User: The target is the Hfq-related domain-containing protein from Cyanophyceae, and the binder is a nanobody.
Target sequence: MSTELDVKLPSFRQLQTLIQEESEVEIKLITNDLLVGKVRWQDNFCICLLDHYDQPTIVWKQAIVFLKPKP
Starting nanobody, the first parent: QVQLQESGGGLVQAGGSLRLSCAGSGRTFSRLDMAWFRQAPGKEREFVSSINKSGSLIVYRDSVKGRFTIARDNAANAVYLQMNSLKPEDTAVYYCAAADWETGSIYWGQGTQVTVSS

Structure prediction before any mutation:
């Protein structure tokens, strides 16, 4: 099992840029739910998403269909 | 700190059922988002199911949807995975995971072996 961050991946680097820019994103889950917020942090398994009230949700990366920035 | 211990694994025939339990100690369990992962030999650890701290968002991997049910009991500091209609491809070590949004920490249990014979 790997517990190390894989910072080489383009997806990891792109998401890190969105975190640094405090960009809002849309995340589509395999349940077909759509989540909107800003990503506070990430690791190999999770994204911490803050909604408009700064309330966190942990999103498990393997449960994501897509993640896209909002302009 | 949070410590997690899985139990309930074992050997079962295809079509059978098992109920996994994950007991937590340390921080208040009700503030943690919980998940089950599994890992078969030679494969990467894969997501099985998750339940957020309030229980309002439950997610299943497609291959287990309709067969597995995740539940949490915050008073007992526990999360469960009811596994029905088990298949040989469900054979794996099952890990309980807890994510703490405040500290950015993810806690893993030691795992429990589930073996499904055909």
């Amino acid at each position: 099992m790997s517990t190390e961050l894989d910072v080489k991946l383009p997806s990891f680097r792109q998401l890190q840029t969105l975190i640094q820019e405090e960009s809002e994103v849309e995340i589509k889950l395999i349940t077909n739910d759509l989540l909107v917020g800003k990503v506070r942090w990430q690791d190999n398994f999770c994204i911490c998403l803050l909604d408009h009230y700064d309330q966190p949700t942990i999103v498990w990366k393997q449960a994501i269909v897509f993640l896209k920035p909002k302009p | 700190q949070v410590q997690l211990q899985e139990s309930g694994g074992g050997l079962v025939q295809a079509g059978g059922s098992l109920r996994l339990s994950c007991a937590g100690s340390g921080r208040t369990f009700s503030r943690l988002d919980m998940a089950w992962f599994r890992q078969a030999p030679g494969k990467e650890r894969e997501f099985v199911s998750s339940i957020n701290k309030s229980g309002s968002l439950i997610v299943y991997r497609d291959s287990v949807k309709g067969r597995f049910t995740i539940a949490r009991d915050n008073a007992a500091n526990a999360v469960y995975l009811q596994m029905n209609s088990l298949k040989p491809e469900d054979t794996a070590v099952y890990y309980c995971a807890a994510a703490d949004w405040e500290t950015g920490s993810i806690y893993w249990g030691q795992g429990t072996q589930v073996t499904v014979s055909s």
The structures and the verdicts we discuss are both a prediction model's view of the interface, not laboratory findings.

User: Explain what p.Leu57Thr, in CDR2, does to the binding of the nanobody.

Model: Counting straight along the chain, the binder's Leu57 lies against the target's Leu29, one nonpolar side chain on another. The substitution is predicted to impair binding, so the parent stays. The model finds no reliable placement for the Thr57 variant. Threonine is smaller and more polar, which probably suits Leu29 less well.

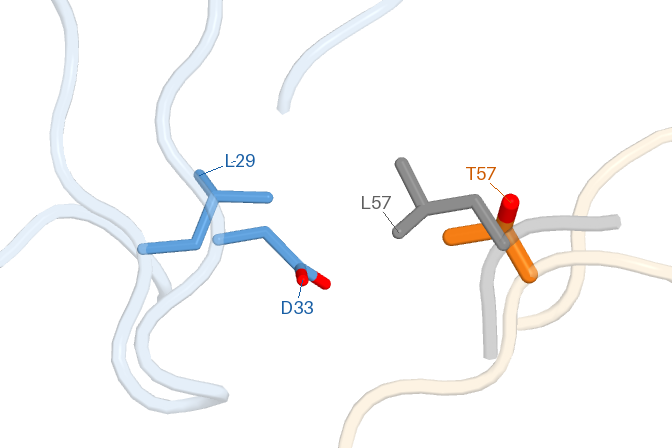
Close-up of p.Leu57Thr near the target's Leu29 and Asp33, with the old side chain gray, the new one orange and target residues blue. In every panel, a dashed line is a polar contact in that particular model; a bond that most other predictions lack is treated as absent in the text.

User: Assess whether the p.Leu57Ala + p.Ile106Glu variant is likely to gain or lose affinity for the target.

Model: Leu57 again starts on the target's Leu29, while Ile106, in CDR3, packs against the target's Asp43, Phe45 and Cys46. The variant is predicted to lose affinity, and the parent is kept. Neither new side chain gets a dependable position. Glutamate would bring negative charge towards Asp43, a likely problem, but the pair can't be separated here.

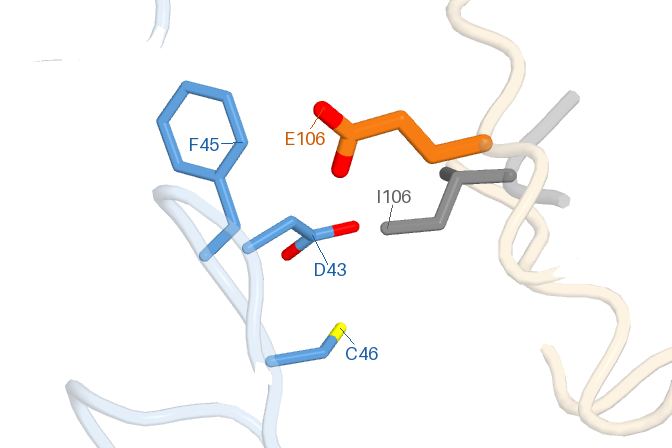
Close-up of p.Ile106Glu near the target's Asp43, Phe45 and Cys46.

User: For the p.Gly104Pro variant, in CDR3, which way does binding move?

Model: Gly104 has only a glancing contact with the target's Trp41. The predicted direction is upward, and by a large margin, so this variant becomes the parent. Pro104 now packs against Trp41. Proline offers a nonpolar surface that glycine lacks, which probably suits the tryptophan.

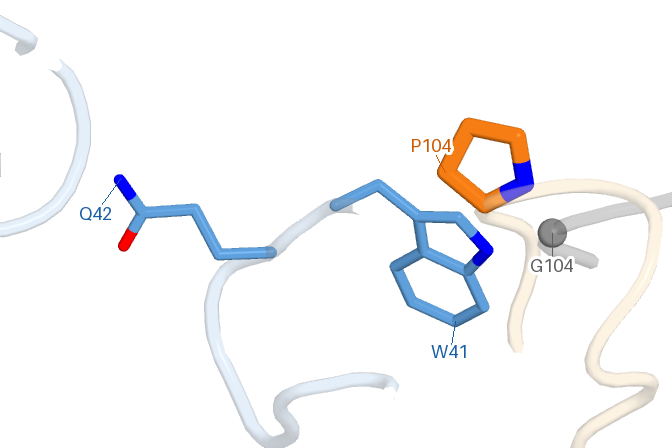
Close-up of p.Gly104Pro near the target's Trp41 and Gln42.

User: Would swapping the parent for the p.Asp33Trp variant improve the hit?

Model: Asp33, in CDR1, uses its side chain to hydrogen-bond the backbone of the target's Ile58, and also packs on that residue. The predicted answer is no: it's a lateral change, and the parent stays. Trp33 gives up the hydrogen bond but spreads over the target's Pro56, Thr57 and Ile58. Meanwhile the binder's Leu57 loses its packing on Leu29, so gains and losses may roughly cancel.

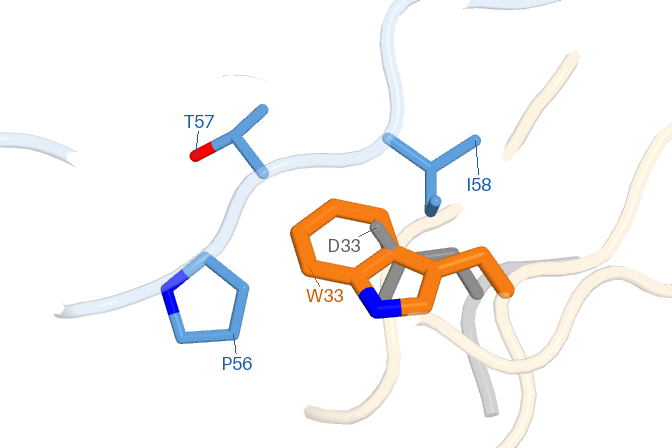
Close-up of p.Asp33Trp near the target's Pro56, Thr57 and Ile58.

User: Explain what p.Ala99Phe + p.Trp101Phe + p.Thr103Ser, all in CDR3, does to binding.

Model: In the parent, Ala99 packs on the target's Ile58 and Trp60. Trp101 packs on Pro56 and makes a backbone hydrogen bond to Trp41, which Thr103 only grazes. The triple substitution is predicted to impair binding severely, and it isn't carried forward. The model can't settle how this variant docks. Phenylalanine is much bulkier than alanine, so crowding at 99 is a possible cause, though three changes arrive together.

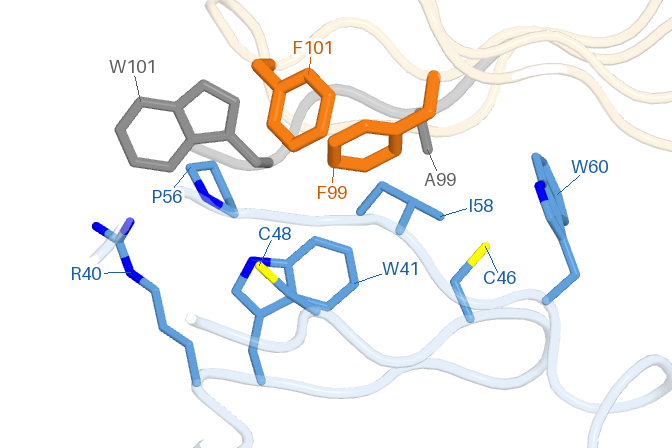
Close-up of p.Ala99Phe and p.Trp101Phe near the target's Arg40, Trp41, Cys46, Cys48, Pro56, Ile58 and Trp60.

User: Is the p.Met34Val + p.Leu57Val variant likely to gain or lose affinity?

Model: Met34, in CDR1, hardly meets the target's Trp60, while Leu57 packs on Leu29. A large loss of affinity is predicted, so the parent remains. No trustworthy arrangement emerges for either valine. Both are shorter than the residues they replace, but the contacts don't explain so large a drop.

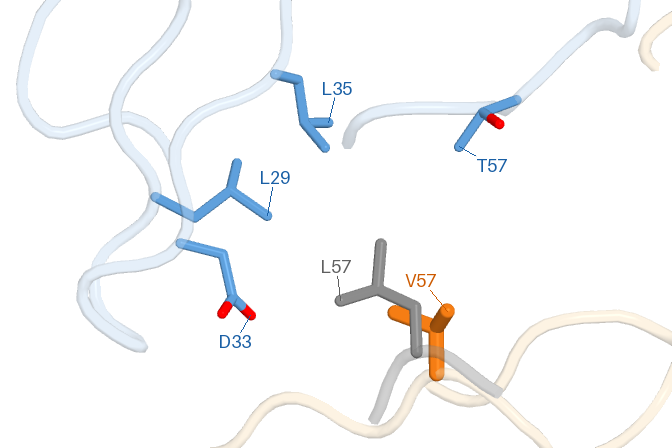
Close-up of p.Leu57Val near the target's Leu29, Asp33, Leu35 and Thr57.

User: What direction of change does p.Ile58Thr give? I mean the binder's own Ile58, in CDR2.

Model: That residue has just a marginal contact with the target's Thr31. Binding is predicted to go downward, and the parent is retained. Thr58 keeps the same marginal contact, but the neighbouring Leu57 no longer packs on the target's Leu29. The harm may therefore be indirect, through that neighbour.

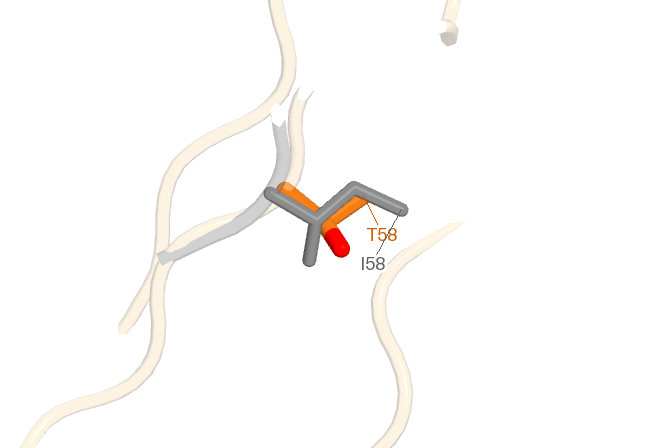
Close-up of p.Ile58Thr, with no target residue close enough to be drawn.

User: Would the p.Ala99Lys + p.Ser105Tyr variant be an improvement on the parent?

Model: Ala99 sits on the target's Ile58 and Trp60, and Ser105, also in CDR3, just brushes Asp43. The prediction is a serious setback, so the parent holds its place. Neither replacement is placed with confidence. A long, charged lysine is probably a poor fit for the nonpolar surroundings of Ala99, although the tyrosine could contribute too.

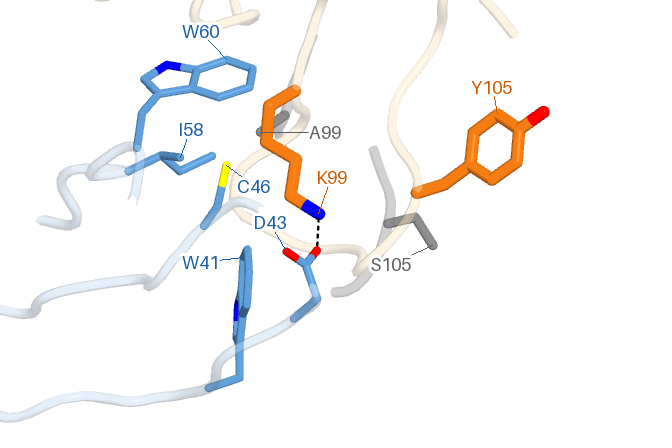
Close-up of p.Ala99Lys and p.Ser105Tyr near the target's Trp41, Asp43, Cys46, Ile58 and Trp60.

User: Explain the effect of p.Asp33Tyr + p.Trp101Pro + p.Ile106Thr on binding.

Model: Asp33 hydrogen-bonds the backbone of the target's Ile58 and packs on it. Trp101 packs on Pro56 with a backbone hydrogen bond to Trp41, and Ile106 packs on Asp43, Phe45 and Cys46. Together the three are predicted to enhance binding, and this variant is the new parent. Tyr33 hydrogen-bonds the backbone of Pro56 and packs on Thr57 and Ile58. Pro101 makes backbone hydrogen bonds to Arg40 and Trp41 and packs on Pro56 and Ile58. Thr106 hydrogen-bonds Asp43 through both backbone and side chain, and packs on Trp60. The binder's Glu102 also gains a salt bridge with Arg40. A polar threonine plausibly suits Asp43 better than isoleucine, but the credit can't be divided.

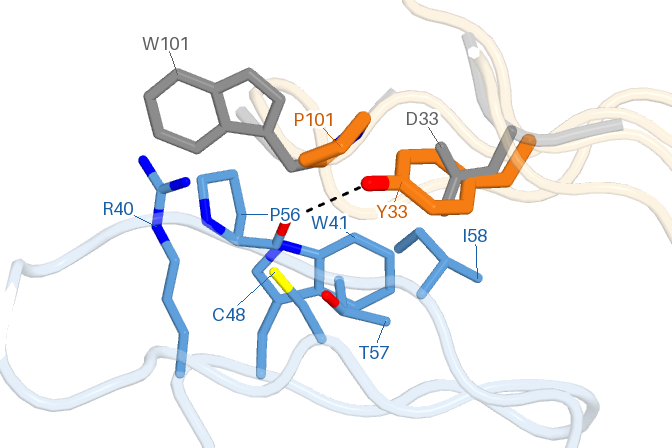
Close-up of p.Asp33Tyr and p.Trp101Pro near the target's Arg40, Trp41, Cys48, Pro56, Thr57 and Ile58.

User: Is p.Pro101Lys + p.Ser105Arg likely to gain or lose affinity?

Model: Pro101 has the contacts just described, and Ser105 skims Trp41 and Asp43. The variant is predicted to lose a great deal of affinity, and the parent stays. Lys101 keeps the backbone hydrogen bond to Trp41 and the packing on Pro56, but loses Arg40 and Ile58. Arg105 makes only a faint contact with Asp43, despite its opposite charge. Lysine's positive charge is probably unwelcome near Arg40.

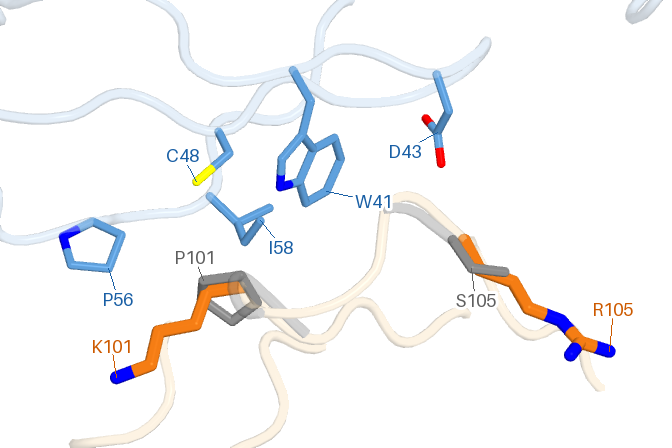
Close-up of p.Pro101Lys and p.Ser105Arg near the target's Trp41, Asp43, Cys48, Pro56 and Ile58.

User: Which way does binding go with p.Leu57Tyr + p.Val59Lys + p.Asp100Ile?

Model: In this parent Leu57 only lightly touches the target's Leu29 and Asp33. Val59, in CDR2, packs on Ile30 and Thr31, and Asp100, in CDR3, barely reaches Trp41. The prediction is steeply downward, so the variant is dropped. Yet Tyr57 packs on Leu29 and Asp33 and hydrogen-bonds Asp33, while Lys59 packs on Thr31 and forms a salt bridge with Asp33. Ile100 stays marginal. Elsewhere, the binder's Phe47 gains packing on Ile30, Phe37 loses Phe45, and Glu102 loses its salt bridge with Arg40. Those losses don't clearly account for the size of the fall.

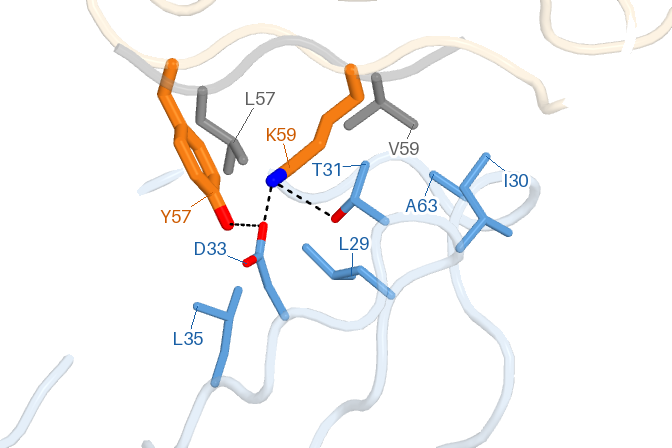
Close-up of p.Leu57Tyr and p.Val59Lys near the target's Leu29, Ile30, Thr31, Asp33, Leu35 and Ala63.

User: Would the p.Met34Leu + p.Ala35Ile + p.Ser105Leu variant improve the hit?

Model: Met34 barely meets the target's Trp60, its CDR1 neighbour Ala35 packs on that same tryptophan, and Ser105 grazes Trp41 and Asp43. No: a major setback is predicted, and the parent is unchanged. The model loses its grip on where the new residues sit. Isoleucine is larger than alanine and may crowd Trp60, but nothing here isolates it.

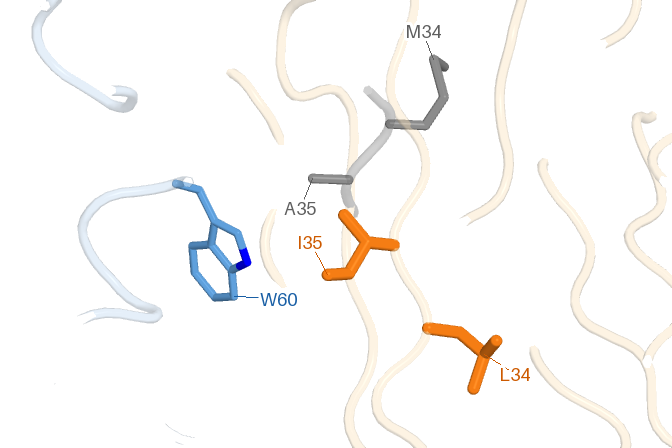
Close-up of p.Met34Leu and p.Ala35Ile near the target's Trp60.

User: Explain what p.Tyr33His + p.Ala35Pro + p.Asp100Tyr does to binding.

Model: Tyr33 hydrogen-bonds the backbone of the target's Pro56 and packs on Thr57 and Ile58. Ala35 packs on Trp60, and Asp100 lightly touches Trp41. The combination is predicted to impair binding badly, so the parent survives. No firm contacts can be read for the new residues. Histidine has a smaller ring than tyrosine, which might weaken that packing, but the three effects are entangled.

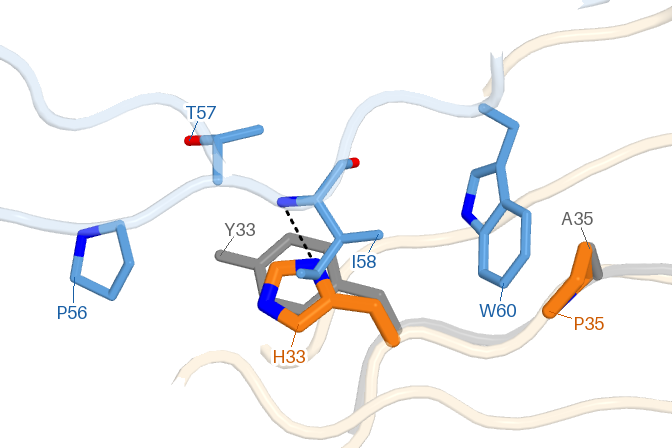
Close-up of p.Tyr33His and p.Ala35Pro near the target's Pro56, Thr57, Ile58 and Trp60.

User: Is the p.Pro101Glu + p.Thr106Glu variant likely to gain or lose affinity?

Model: Pro101 makes backbone hydrogen bonds to the target's Arg40 and Trp41 and packs on Pro56 and Ile58; Thr106 hydrogen-bonds Asp43 and packs on Trp60. A loss of affinity is predicted, and the parent stays. Glu101 keeps all but the Arg40 bond. Glu106 packs on Phe45, Cys46 and Trp60, but sets its negative charge close to Asp43, and that repulsion is the likeliest cost. Ser105 gains a backbone hydrogen bond to Asp43, while Ala99 loses Ile58.

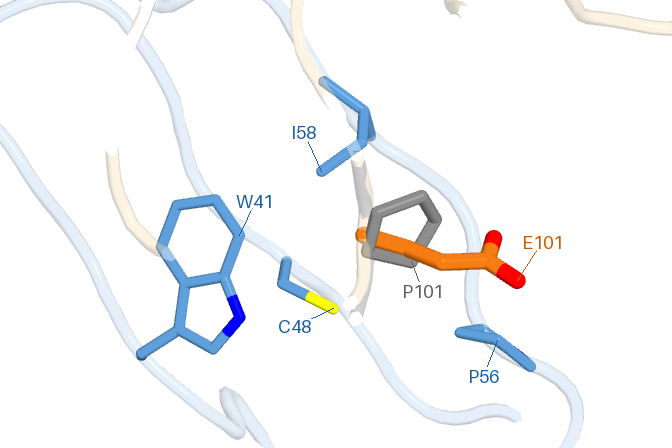
Close-up of p.Pro101Glu near the target's Trp41, Cys48, Pro56 and Ile58.

User: What direction does p.Pro104Gly give, now that the surroundings have changed?

Model: Pro104 packs on the target's Trp41. The predicted direction is downward, so proline is kept. Gly104 hardly touches Trp41, Pro101 loses its backbone hydrogen bonds to Arg40 and Trp41, and Glu102 loses its salt bridge with Arg40. Losing proline's nonpolar surface probably matters here, as its arrival did earlier.

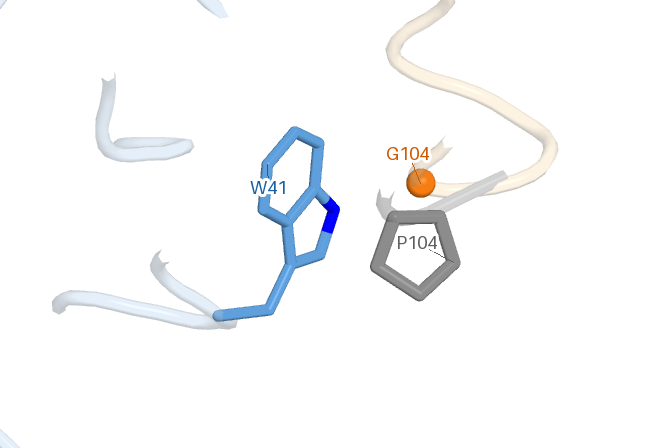
Close-up of p.Pro104Gly near the target's Trp41.

User: Would the p.Met34Ile variant be better than the parent?

Model: Met34 has a slight contact with the target's Trp60. The prediction is a lateral change, so the parent is not replaced. Ile34 keeps that slight contact, though the binder's Phe37 loses its packing on Phe45. One nonpolar residue replaces another, which may be why little shifts.

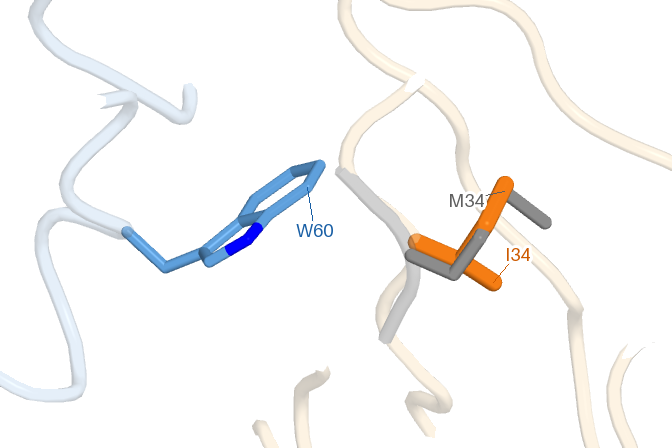
Close-up of p.Met34Ile near the target's Trp60.

User: Explain what p.Ala99Met alone does to binding.

Model: Ala99 packs on the target's Ile58 and Trp60. The substitution is predicted to impair binding strongly, and alanine stays in the parent. The model reaches no settled pose. Methionine is nonpolar too, so its extra size is the likelier difficulty.

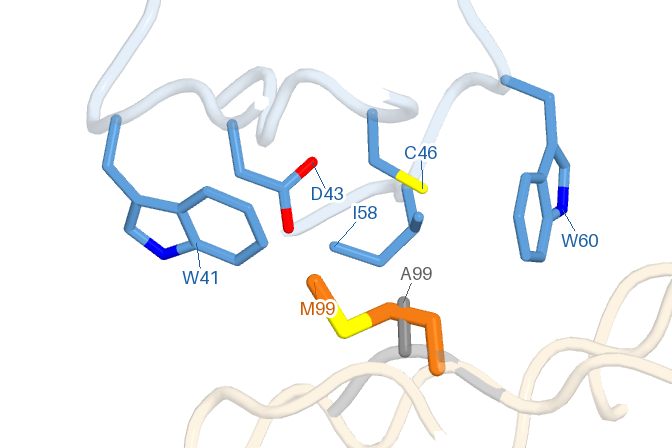
Close-up of p.Ala99Met near the target's Trp41, Asp43, Cys46, Ile58 and Trp60.

User: Is p.Lys53Pro + p.Leu57Trp, both in CDR2, likely to gain or lose affinity?

Model: Lys53 has no steady contact in this parent, and Leu57 only lightly touches the target's Leu29 and Asp33. A gain in affinity is predicted, and the variant becomes the parent. Pro53 still has no steady contact. Trp57 packs on Leu29 and Thr57 and hydrogen-bonds Asp33. A large aromatic that can also hydrogen-bond plausibly suits this mixed patch, though proline's share is unknown.

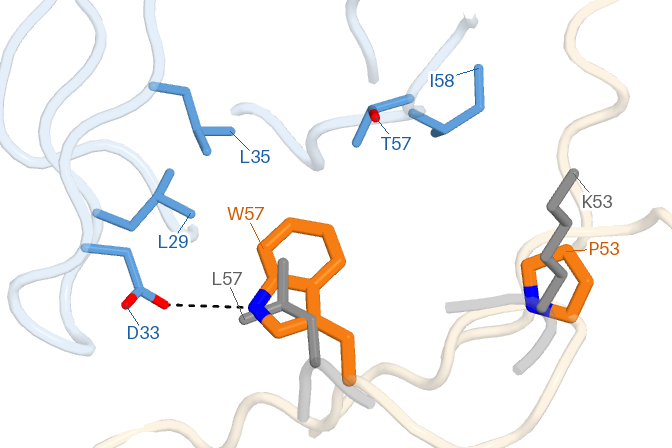
Close-up of p.Lys53Pro and p.Leu57Trp near the target's Leu29, Asp33, Leu35, Thr57 and Ile58.

User: Which way does p.Ala97Ser + p.Ala99Tyr move binding?

Model: Both alanines, in CDR3, pack on the target's Trp60, and Ala99 also meets Ile58. The prediction is sharply downward, so the parent stands. Neither new residue has a reliable position. Tyrosine's bulk at 99 is a likely culprit, with serine's part unresolved.

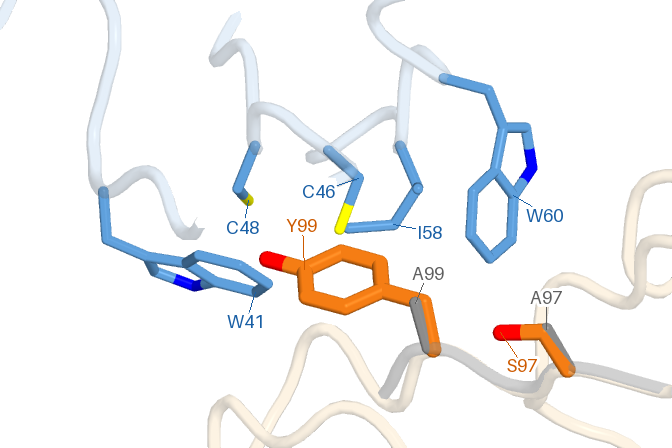
Close-up of p.Ala97Ser and p.Ala99Tyr near the target's Trp41, Cys46, Cys48, Ile58 and Trp60, with the variant laid onto the earlier design's pose.

User: Which design finishes best, and what does this target want from a binder?

Model: The best is the parent carrying p.Lys53Pro + p.Leu57Trp on top of the earlier gains, predicted to be far better than the start.
Final sequence: QVQLQESGGGLVQAGGSLRLSCAGSGRTFSRLYMAWFRQAPGKEREFVSSINPSGSWIVYRDSVKGRFTIARDNAANAVYLQMNSLKPEDTAVYYCAAADPETPSTYWGQGTQVTVSS

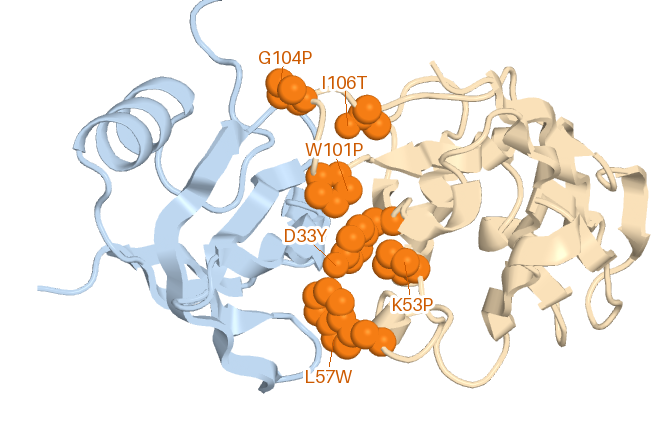
The whole final complex, target pale blue and binder pale orange, with side chains that differ from the start as orange spheres.

Model: The predictions favor a nonpolar core around the target's Trp60, with small residues where space seems short. Ala99 is the clearest case: methionine alone does great harm, and every variant with a larger residue there fares far worse. Ala35 and Ala97 look similar, but were changed only in combinations. Phe37, Phe47 and Trp108 supply the larger nonpolar contacts and were never varied.

Position 104 wants proline against Trp41, a preference supported in both directions. Beside it, proline at 101 and Glu102 facing Arg40 belong to the best design; lysine and glutamate at 101 appear only in losing combinations.

At 106, near Asp43, a small hydrogen-bonding threonine looks suitable, and glutamate is best avoided. At 57, tryptophan looks best for reaching Leu29 and Asp33, while threonine alone is worse. Tyr33 reaches Pro56, Thr57 and Ile58, though tryptophan there merely matched aspartate in an earlier parent. Val59 covers Ile30 and Thr31, and the binder's own Ile58 is worth keeping despite its marginal contact.

Finally, added contacts don't guarantee a better prediction: the variant with Tyr57 and Lys59 gains several and still falls far behind.